Biochemist: The target is a STAS domain-containing protein from Alicyclobacillaceae, possibly one domain of a longer chain, and the binder is an antibody Fv.

Target sequence: MSLSVQVTQASPQSAVVKVEGEVDIFTVDHLLAAIEKCNAKTIVLNCEGLVFIDSTGIGLLLRKMVELKEQGINVTFDSVPEPIDAILDEMGIYEILDELNGR

Starting Fv: VH: QVQLRESGPGLVKPSQTLSLTCTVSGDPISIYFYFWNWIRQRPGRGLEWIGYIFGQSLTHYNPSLRSRIAISLETAKNQLSLRLSSVSAADTAIYYCARDDLDVDIAGLTLYSDFWGQGTLVTVSS VL: DIQMTQSPSSLSASVGDRVTITCRASHNVGQYVNWYQQKPGKAPKLLIYATSNLESGVPSRFSGSGSRTDFTLTISSLQPEDFAAYYCQQRTLKSATFGQGTRLEIK

Predicted complex (target, then binder):
Amino acid sequence: MSLSVQVTQASPQSAVVKVEGEVDIFTVDHLLAAIEKCNAKTIVLNCEGLVFIDSTGIGLLLRKMVELKEQGINVTFDSVPEPIDAILDEMGIYEILDELNGR
Amino acid sequence: QVQLRESGPGLVKPSQTLSLTCTVSGDPISIYFYFWNWIRQRPGRGLEWIGYIFGQSLTHYNPSLRSRIAISLETAKNQLSLRLSSVSAADTAIYYCARDDLDVDIAGLTLYSDFWGQGTLVTVSS
Amino acid sequence: DIQMTQSPSSLSASVGDRVTITCRASHNVGQYVNWYQQKPGKAPKLLIYATSNLESGVPSRFSGSGSRTDFTLTISSLQPEDFAAYYCQQRTLKSATFGQGTRLEIK
Repeated sequence: MSLSVQVTQASPQSAVVKVEGEVDIFTVDHLLAAIEKCNAKTIVLNCEGLVFIDSTGIGLLLRKMVELKEQGINVTFDSVPEPIDAILDEMGIYEILDELNGR
Repeated sequence: QVQLRESGPGLVKPSQTLSLTCTVSGDPISIYFYFWNWIRQRPGRGLEWIGYIFGQSLTHYNPSLRSRIAISLETAKNQLSLRLSSVSAADTAIYYCARDDLDVDIAGLTLYSDFWGQGTLVTVSS
Repeated sequence: DIQMTQSPSSLSASVGDRVTITCRASHNVGQYVNWYQQKPGKAPKLLIYATSNLESGVPSRFSGSGSRTDFTLTISSLQPEDFAAYYCQQRTLKSATFGQGTRLEIK
């Protein structure tokens, strides 16, 4: 299965990465590369088209988000489809992201 | 190489608060890279997870102890802290700190404790 | 909350024996079970993570298997240094629970 990623620079300091398809060990590097190219302090992953993500994809993405947070770059999810949203919530991913994104 | 060392009073009176520190050496404490745990072992008993902290405020605690636990990080001192309130003889134990590594492999996202302190005995007695 | 029940609680065996220790979770824990070894007076040592992955430096006579609620640690040919306590642990981003332990003794 394939992954489609499109980057839109919303302002000099923010970007939107549109994610469509499946994220797993075979595709996640394409997503990570797109995130790294953004040259932004705030990156929003628009997940409206996300069909599937496995725990390997979640783990590698989380590690990248942690790495970027140490560099002052915030990465957040947006428009996560309900089945995937429920999985991320049950795993505790959103609690970790809330901590990464500050309070 | 990362090393963890627990320290504390050794003896605590019933109803007081047990306070322990875990000093991390070899690497500075990263707020966001690791999960920092406390585990204990009562005499003649098995291991009992107390809880962890991730970042400044994300904690998860063992439900049986949750009302009495506070775990915190002091990154300027490379220290992890445990406070356990209202202790009794049942809280006499060896207390360990441990660092959990987050791993990602073909089995998926996993957590496990790859570095442990030596443990410190705390006795609760009047 | 999740409970982890180990069997047996204690076991006597001879060098060279094949030893099997089981762990049952009260709920489906997927593949998120680790195994630790603890010798007297020492901190626990990780043996296996995520059901079947052998930690670096752990001898190949150790293996793990299972899924969902039923998990097994196997020692294919027991060595003198393997007499210790063994603990399973379920571990997720939100919780950790150890089994009560299995004490493996000589004879």

Where does the antibody sit?

Structural biologist: On a mostly helical surface, spanning target S55 to E70 and D89 to L100, that mixes hydrophobic side chains with glutamates. The structures here are modeled, so every effect on binding is a prediction. Antibody residues carry HC or LC, for heavy or light chain, and are numbered sequentially along each; unprefixed residues are the target's. The parent is the best design so far.

Biochemist: Start with HC F35→W and HC L109→F. What do the old residues touch?

Structural biologist: HC F35, in CDR-H1, rests on target I96, and HC L109, in CDR-H3, on G59. With both swaps predicted affinity is higher, and this becomes the parent. The tryptophan only grazes I96, while the phenylalanine covers I58, G59 and M91. Filling that hydrophobic patch probably helps, though neither swap is tested alone.

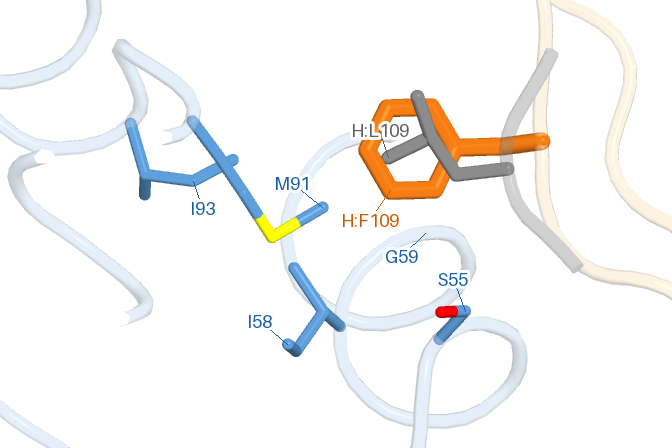
HC L109→F near target I58, G59 and M91, with the old side chain gray, the new one orange and target residues blue. Throughout, dashed lines are the polar contacts of just the one model drawn; the discussion ignores those that don't recur across predictions.

Biochemist: What about HC L58→G with HC D105→F?

Structural biologist: HC L58, in CDR-H2, lies against E95, I96 and E99; HC D105, in CDR-H3, hydrogen-bonds to T56 through its backbone. Predicted affinity is much lower. Glycine keeps a backbone bond to E99 but loses the leucine's packing, and phenylalanine trades the T56 bond for contact with L60. Either loss could be responsible.

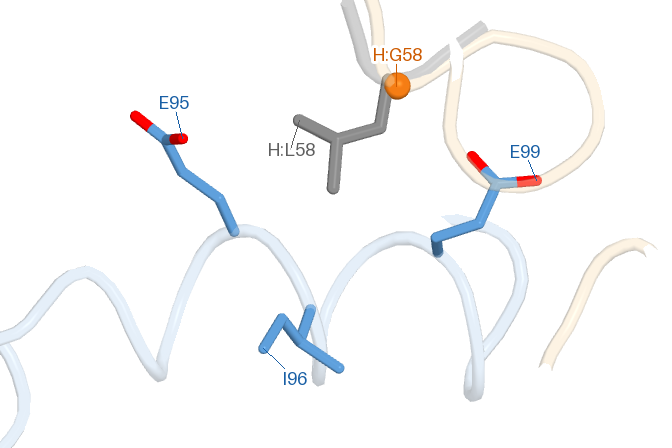
HC L58→G beside target E95, I96 and E99.

Biochemist: And HC Y32→D, HC S57→P and HC V104→T?

Structural biologist: HC Y32 leans on K69 and L100, HC S57 hydrogen-bonds to E99, and HC V104 sits on T56, G59 and L60. This variant has far lower predicted affinity and no reliable placement on the target. I can only infer why: proline lacks a backbone NH to donate, and the other swaps make packing residues more polar.

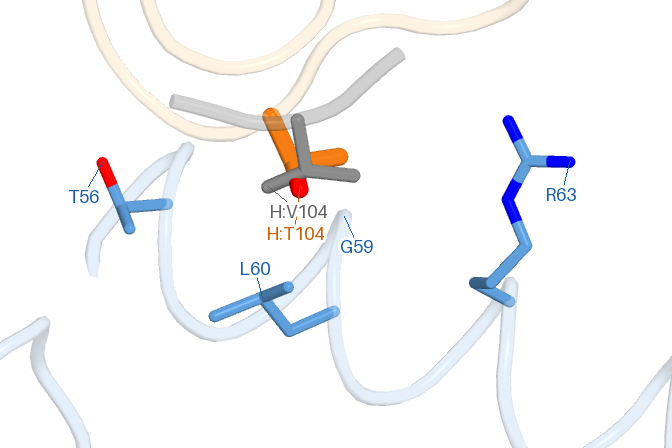
HC V104→T with target T56, G59, L60 and R63.

Biochemist: How about HC D100→A with LC Y32→R?

Structural biologist: HC D100 has no persistent target contact, and LC Y32 just brushes S55. Predicted affinity is essentially unchanged, so the parent stays. Neither replacement engages the target steadily, suggesting these positions contribute little directly.

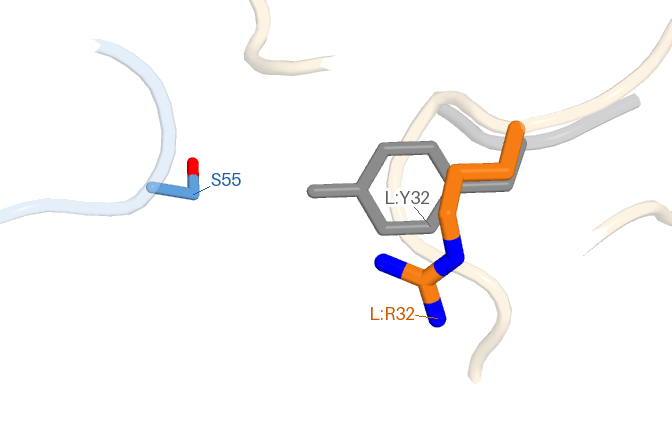
LC Y32→R near target S55.

Biochemist: Take HC F33→I, HC L58→N and HC V104→W.

Structural biologist: HC F33 lies on V66 and E67, HC L58 on I96 and its neighboring glutamates, and HC V104 over G59. The combination leaves predicted affinity much lower, and the complex is too uncertain to read contacts from. Asparagine may suit I96 poorly, or tryptophan may be too bulky where valine fits against the helix.

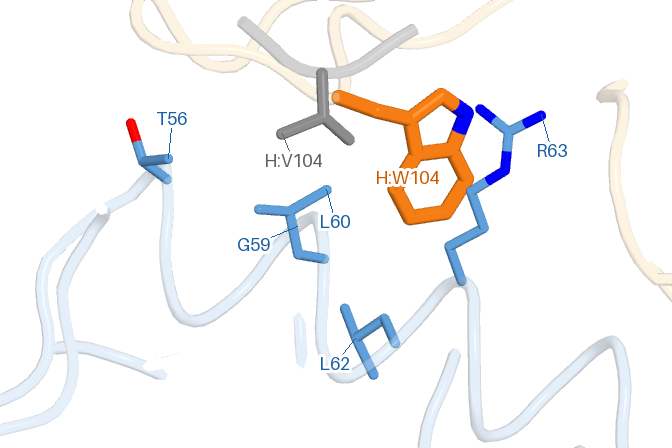
HC V104→W among target T56, G59, L60, L62 and R63.

Biochemist: What happens with HC F33→D and LC L93→F?

Structural biologist: HC F33 covers V66 and E67, while LC L93, in CDR-L3, meets L62 and I96. Predicted affinity ends up far lower. The aspartate leaves that patch and only skims R63. The phenylalanine adds G59, M91 and I93, plus a backbone bond with M91, but HC L58 loses its bond to E99 and HC L102 its contact with L62. A carboxylate near E67, or crowding by the new ring, could explain it.

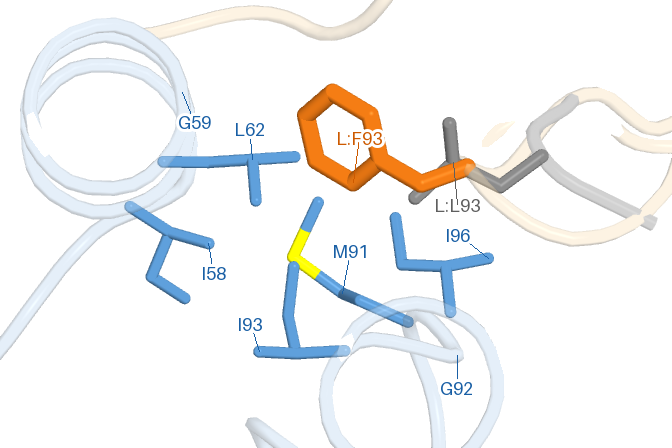
LC L93→F with target G59, L62, M91, I93 and I96.

Biochemist: Now HC F33→Y, HC D103→S and LC K94→R.

Structural biologist: HC F33 again starts on V66 and E67, and HC D103 has no stable contact. LC K94 touches G92 and hydrogen-bonds to the E90 backbone. Here predicted affinity is higher, making this the new parent. Tyrosine keeps the ring's contacts and adds E70; serine stays unengaged. Arginine bonds to the backbones of D89 and E90 and forms a salt bridge with E95. Its broad, positive guanidinium group plausibly suits this acidic corner, but the three swaps share the credit.

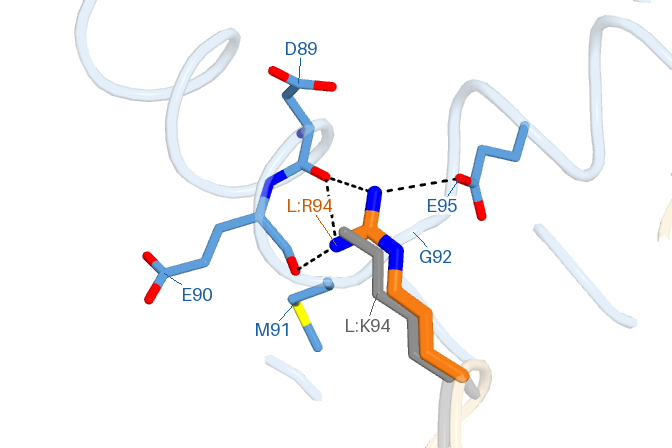
LC K94→R beside target D89, E90, G92 and E95.

Biochemist: What of HC W35→Q, HC L58→I and LC Y32→F?

Structural biologist: HC W35 and HC L58 both press on I96, the leucine also on E95 and E99; LC Y32 grazes S55. Predicted affinity is much lower, with no dependable binding geometry. Glutamine may weaken the hydrophobic cover over I96, and isoleucine branches nearer the backbone than leucine, but the cause is unresolved.

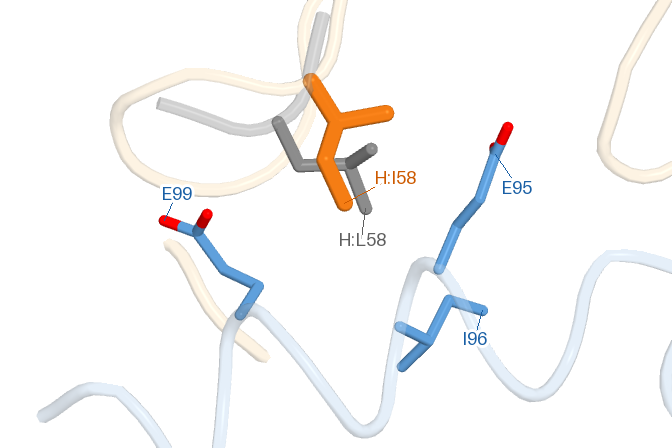
HC L58→I against target E95, I96 and E99.

Biochemist: Consider HC I31→S, HC Q56→R and HC H60→Q.

Structural biologist: HC I31 makes no lasting contact, HC Q56 bonds to E99 through its backbone, and HC H60 hydrogen-bonds to E95. Predicted affinity hardly moves, and the parent is kept. Serine brushes E70, arginine keeps the backbone bond, and glutamine takes over the bond to E95. Preserving those bonds probably explains the tolerance.

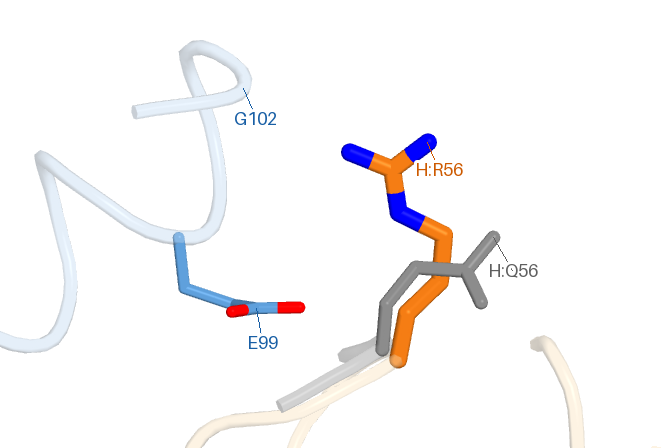
HC Q56→R near target E99 and G102.

Biochemist: And LC Y32→T, LC L93→W and LC R94→K?

Structural biologist: LC Y32 is at the edge of S55, LC L93 rests on L62 and I96, and LC R94 holds D89, E90 and E95. The result is far lower predicted affinity. Threonine makes no steady contact, and lysine loses the arginine's bonds. Tryptophan adds M91 and I93, but HC L102 comes off L62 and HC F109 off I58. Its bulk may displace CDR-H3, compounding the lost polar contacts.

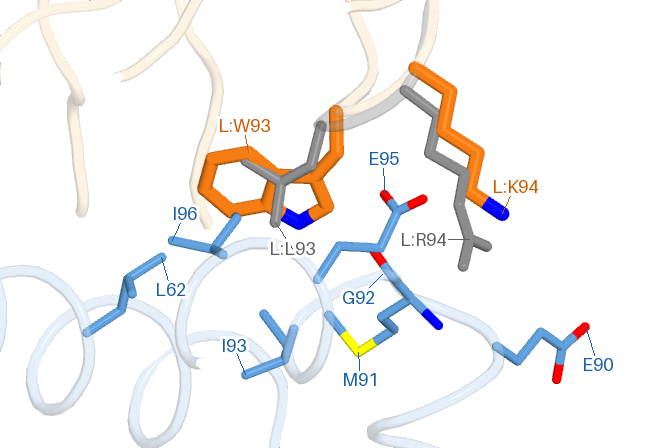
LC L93→W and LC R94→K with target L62, E90, M91, E95 and I96.

Biochemist: What does HC Q56→R do alongside LC G30→E?

Structural biologist: HC Q56 has its backbone bond to E99, and LC G30 has no regular target contact. Predicted affinity stays level. Arginine again keeps that bond without forming a salt bridge, and the glutamate finds no partner, so the new charges seem to go unused. LC R94 loses its E90 bond with no evident cost.

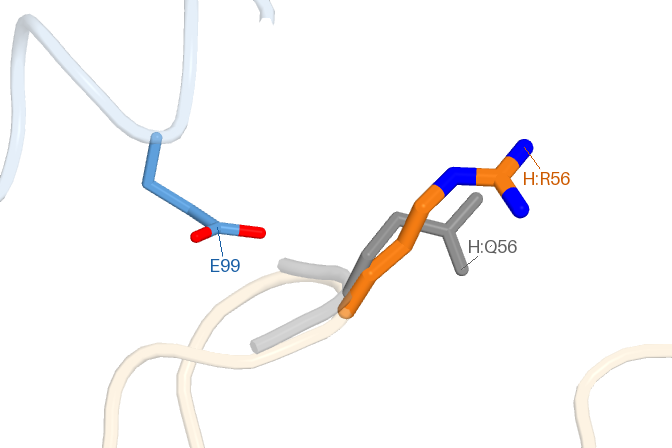
HC Q56→R next to target E99.

Biochemist: Next, HC S30→V, HC Y33→N and HC L58→H.

Structural biologist: HC S30 skims E70, HC Y33 spans V66, E67 and E70, and HC L58 contacts E95, I96 and E99. For this variant, predicted affinity is lower. Valine packs against E70 and asparagine hydrogen-bonds to it, but the ring's contact with V66 and E67 is gone, and histidine misses I96. The gains at E70 apparently do not repay the lost hydrophobic packing.

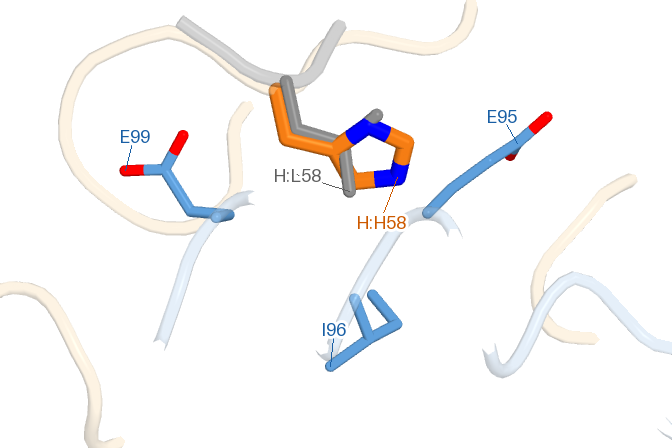
HC L58→H with target E95, I96 and E99.

Biochemist: How do LC L93→R and LC R94→S fare?

Structural biologist: The leucine sits on L62 and I96; the arginine bonds to D89, E90 and E95. Predicted affinity comes out much lower. The new LC R93 takes over the E90 bond and E95 salt bridge but leaves L62 and I96, while serine has no steady partner. HC G108 also loses its backbone bond to T56. Moving the charge along the loop seems to sacrifice packing that a salt bridge cannot replace.

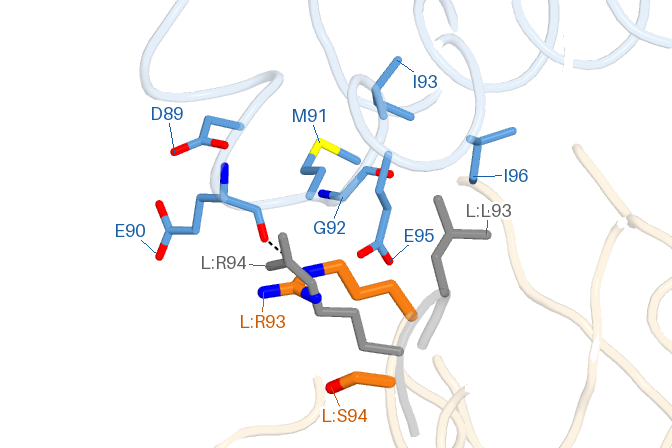
LC L93→R and LC R94→S near target D89, E90, M91, E95 and I96.

Biochemist: What about HC I31→S with HC I106→E?

Structural biologist: HC I31 has no steady contact, and HC I106 bonds to T56 through its backbone. There is no real change in predicted affinity. Serine grazes E70, and glutamate keeps the T56 bond, presumably because it does not depend on the side chain.

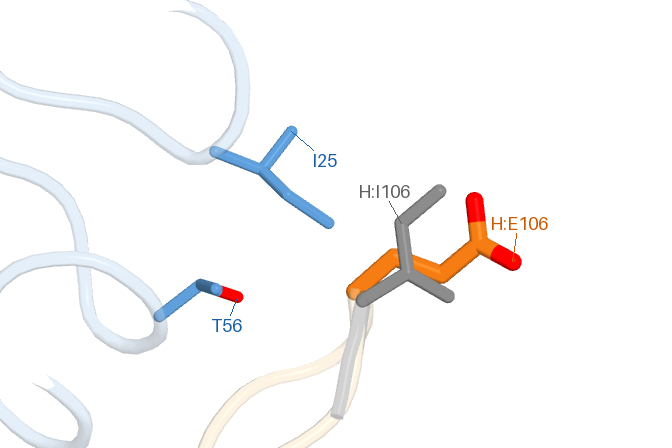
HC I106→E near target I25 and T56.

Biochemist: And HC I106→E with LC R91→H?

Structural biologist: The isoleucine offers that same backbone bond, and LC R91 has no persistent partner on the target. Predicted affinity is about the same. The T56 bond survives and histidine stays unengaged, so neither side chain appears important for target contact.

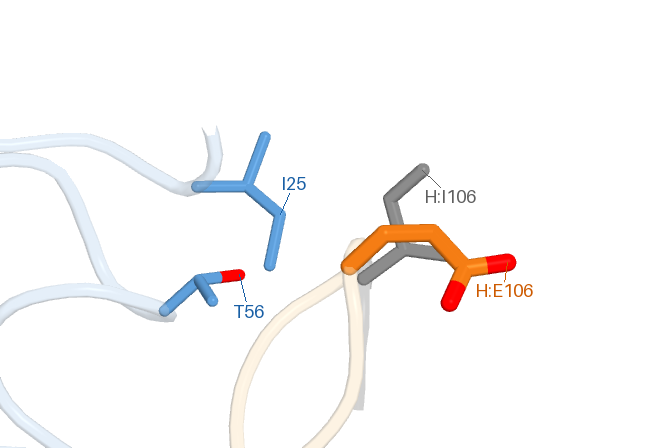
HC I106→E beside target T56 and I25.

Biochemist: Suppose HC Q56→R and HC I106→E are joined by LC E55→Q.

Structural biologist: The HC residues bond through their backbones to E99 and T56, respectively; LC E55 has no stable contact. Together the swaps leave predicted affinity roughly where it is. Both bonds remain and glutamine adds no contact, which likely explains why the charge changes matter so little.

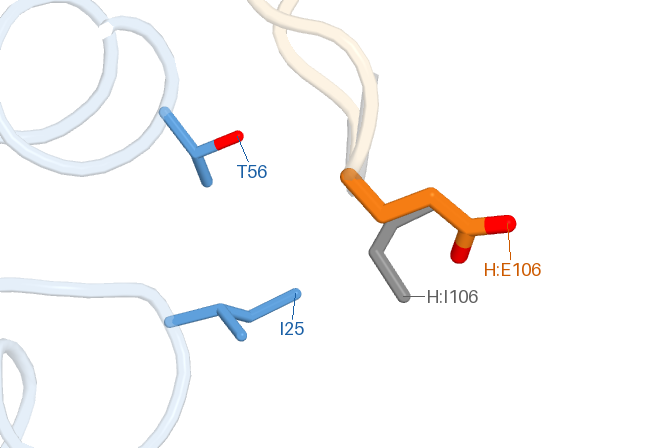
HC I106→E with target I25 and T56.

Biochemist: What happens with HC S30→R, HC S57→H and HC L102→I?

Structural biologist: HC S30 brushes E70, HC S57 bonds to E99 by backbone and side chain, and HC L102 lies on L62 and R63. Predicted affinity remains similar, so the parent stands. Arginine gains a salt bridge with E70, histidine keeps only the backbone bond, and isoleucine preserves the packing. The gain and loss may cancel, or both may be minor.

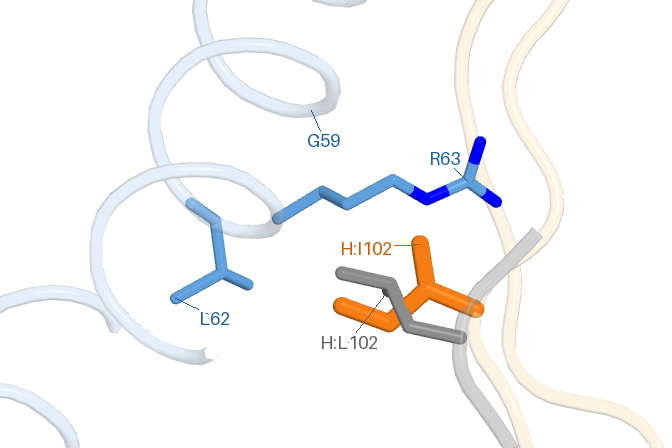
HC L102→I against target G59, L62 and R63.

Biochemist: And HC F54→L, HC S57→Y and LC Y32→F?

Structural biologist: HC F54 covers I96, E99 and L100, HC S57 bonds to E99, and LC Y32 skims S55. The variant roughly matches the parent in predicted affinity. Leucine retains only I96, tyrosine keeps the backbone bond to E99, and phenylalanine has no steady contact. Those retained interactions may be the ones that count, though the contacts do not show why the losses cost so little.

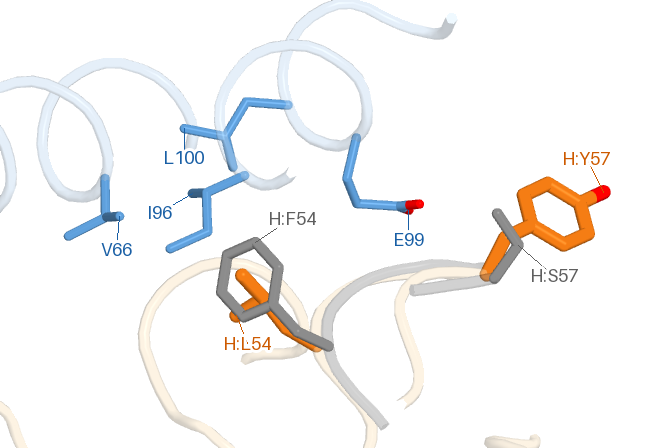
HC F54→L and HC S57→Y near target V66, I96, E99 and L100.

Biochemist: Which design comes out best overall?

Structural biologist: The one carrying HC F33→Y, HC F35→W, HC D103→S, HC L109→F and LC K94→R. Its predicted affinity is higher than the start's, and its interface is modeled with confidence.

Final Fv: VH: QVQLRESGPGLVKPSQTLSLTCTVSGDPISIYYYWWNWIRQRPGRGLEWIGYIFGQSLTHYNPSLRSRIAISLETAKNQLSLRLSSVSAADTAIYYCARDDLSVDIAGFTLYSDFWGQGTLVTVSS VL: DIQMTQSPSSLSASVGDRVTITCRASHNVGQYVNWYQQKPGKAPKLLIYATSNLESGVPSRFSGSGSRTDFTLTISSLQPEDFAAYYCQQRTLRSATFGQGTRLEIK

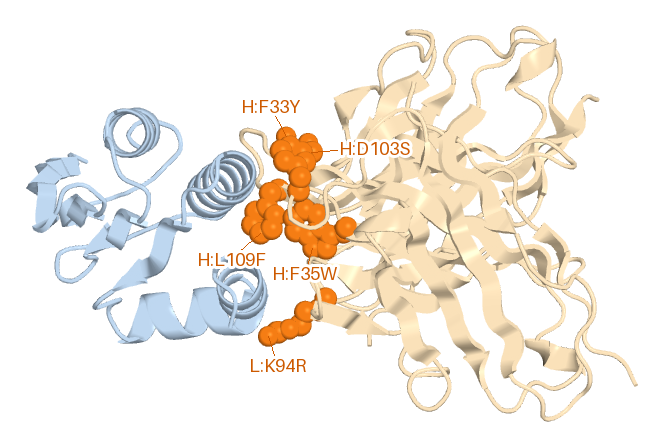
The whole final complex, with the target pale blue, the binder pale orange and side chains that differ from the start as orange spheres.

Biochemist: So what does this target want from a binder?

Structural biologist: The predictions favor hydrophobic cover over its helices, with polar bonds alongside, although every variant combines swaps and individual preferences remain inferences. Around I96, they favor leucine at HC 58 and LC 93, with nonpolar support from HC 35 and HC 54. They also favor an aromatic ring at HC 33 over V66, valine at HC 104 and phenylalanine at HC 109 around G59, an aliphatic side chain at HC 102, and arginine at LC 94 facing D89, E90 and E95.

Backbone bonds from CDR-H2 to E99 and from CDR-H3 to T56 look worth preserving, while side chains at HC 56, HC 57 and HC 106 have latitude, proline at HC 57 being suspect. The predictions argue against enlarging LC L93, replacing HC L58 or HC V104, removing the ring at HC 33, or giving up hydrophobic packing for an extra polar contact.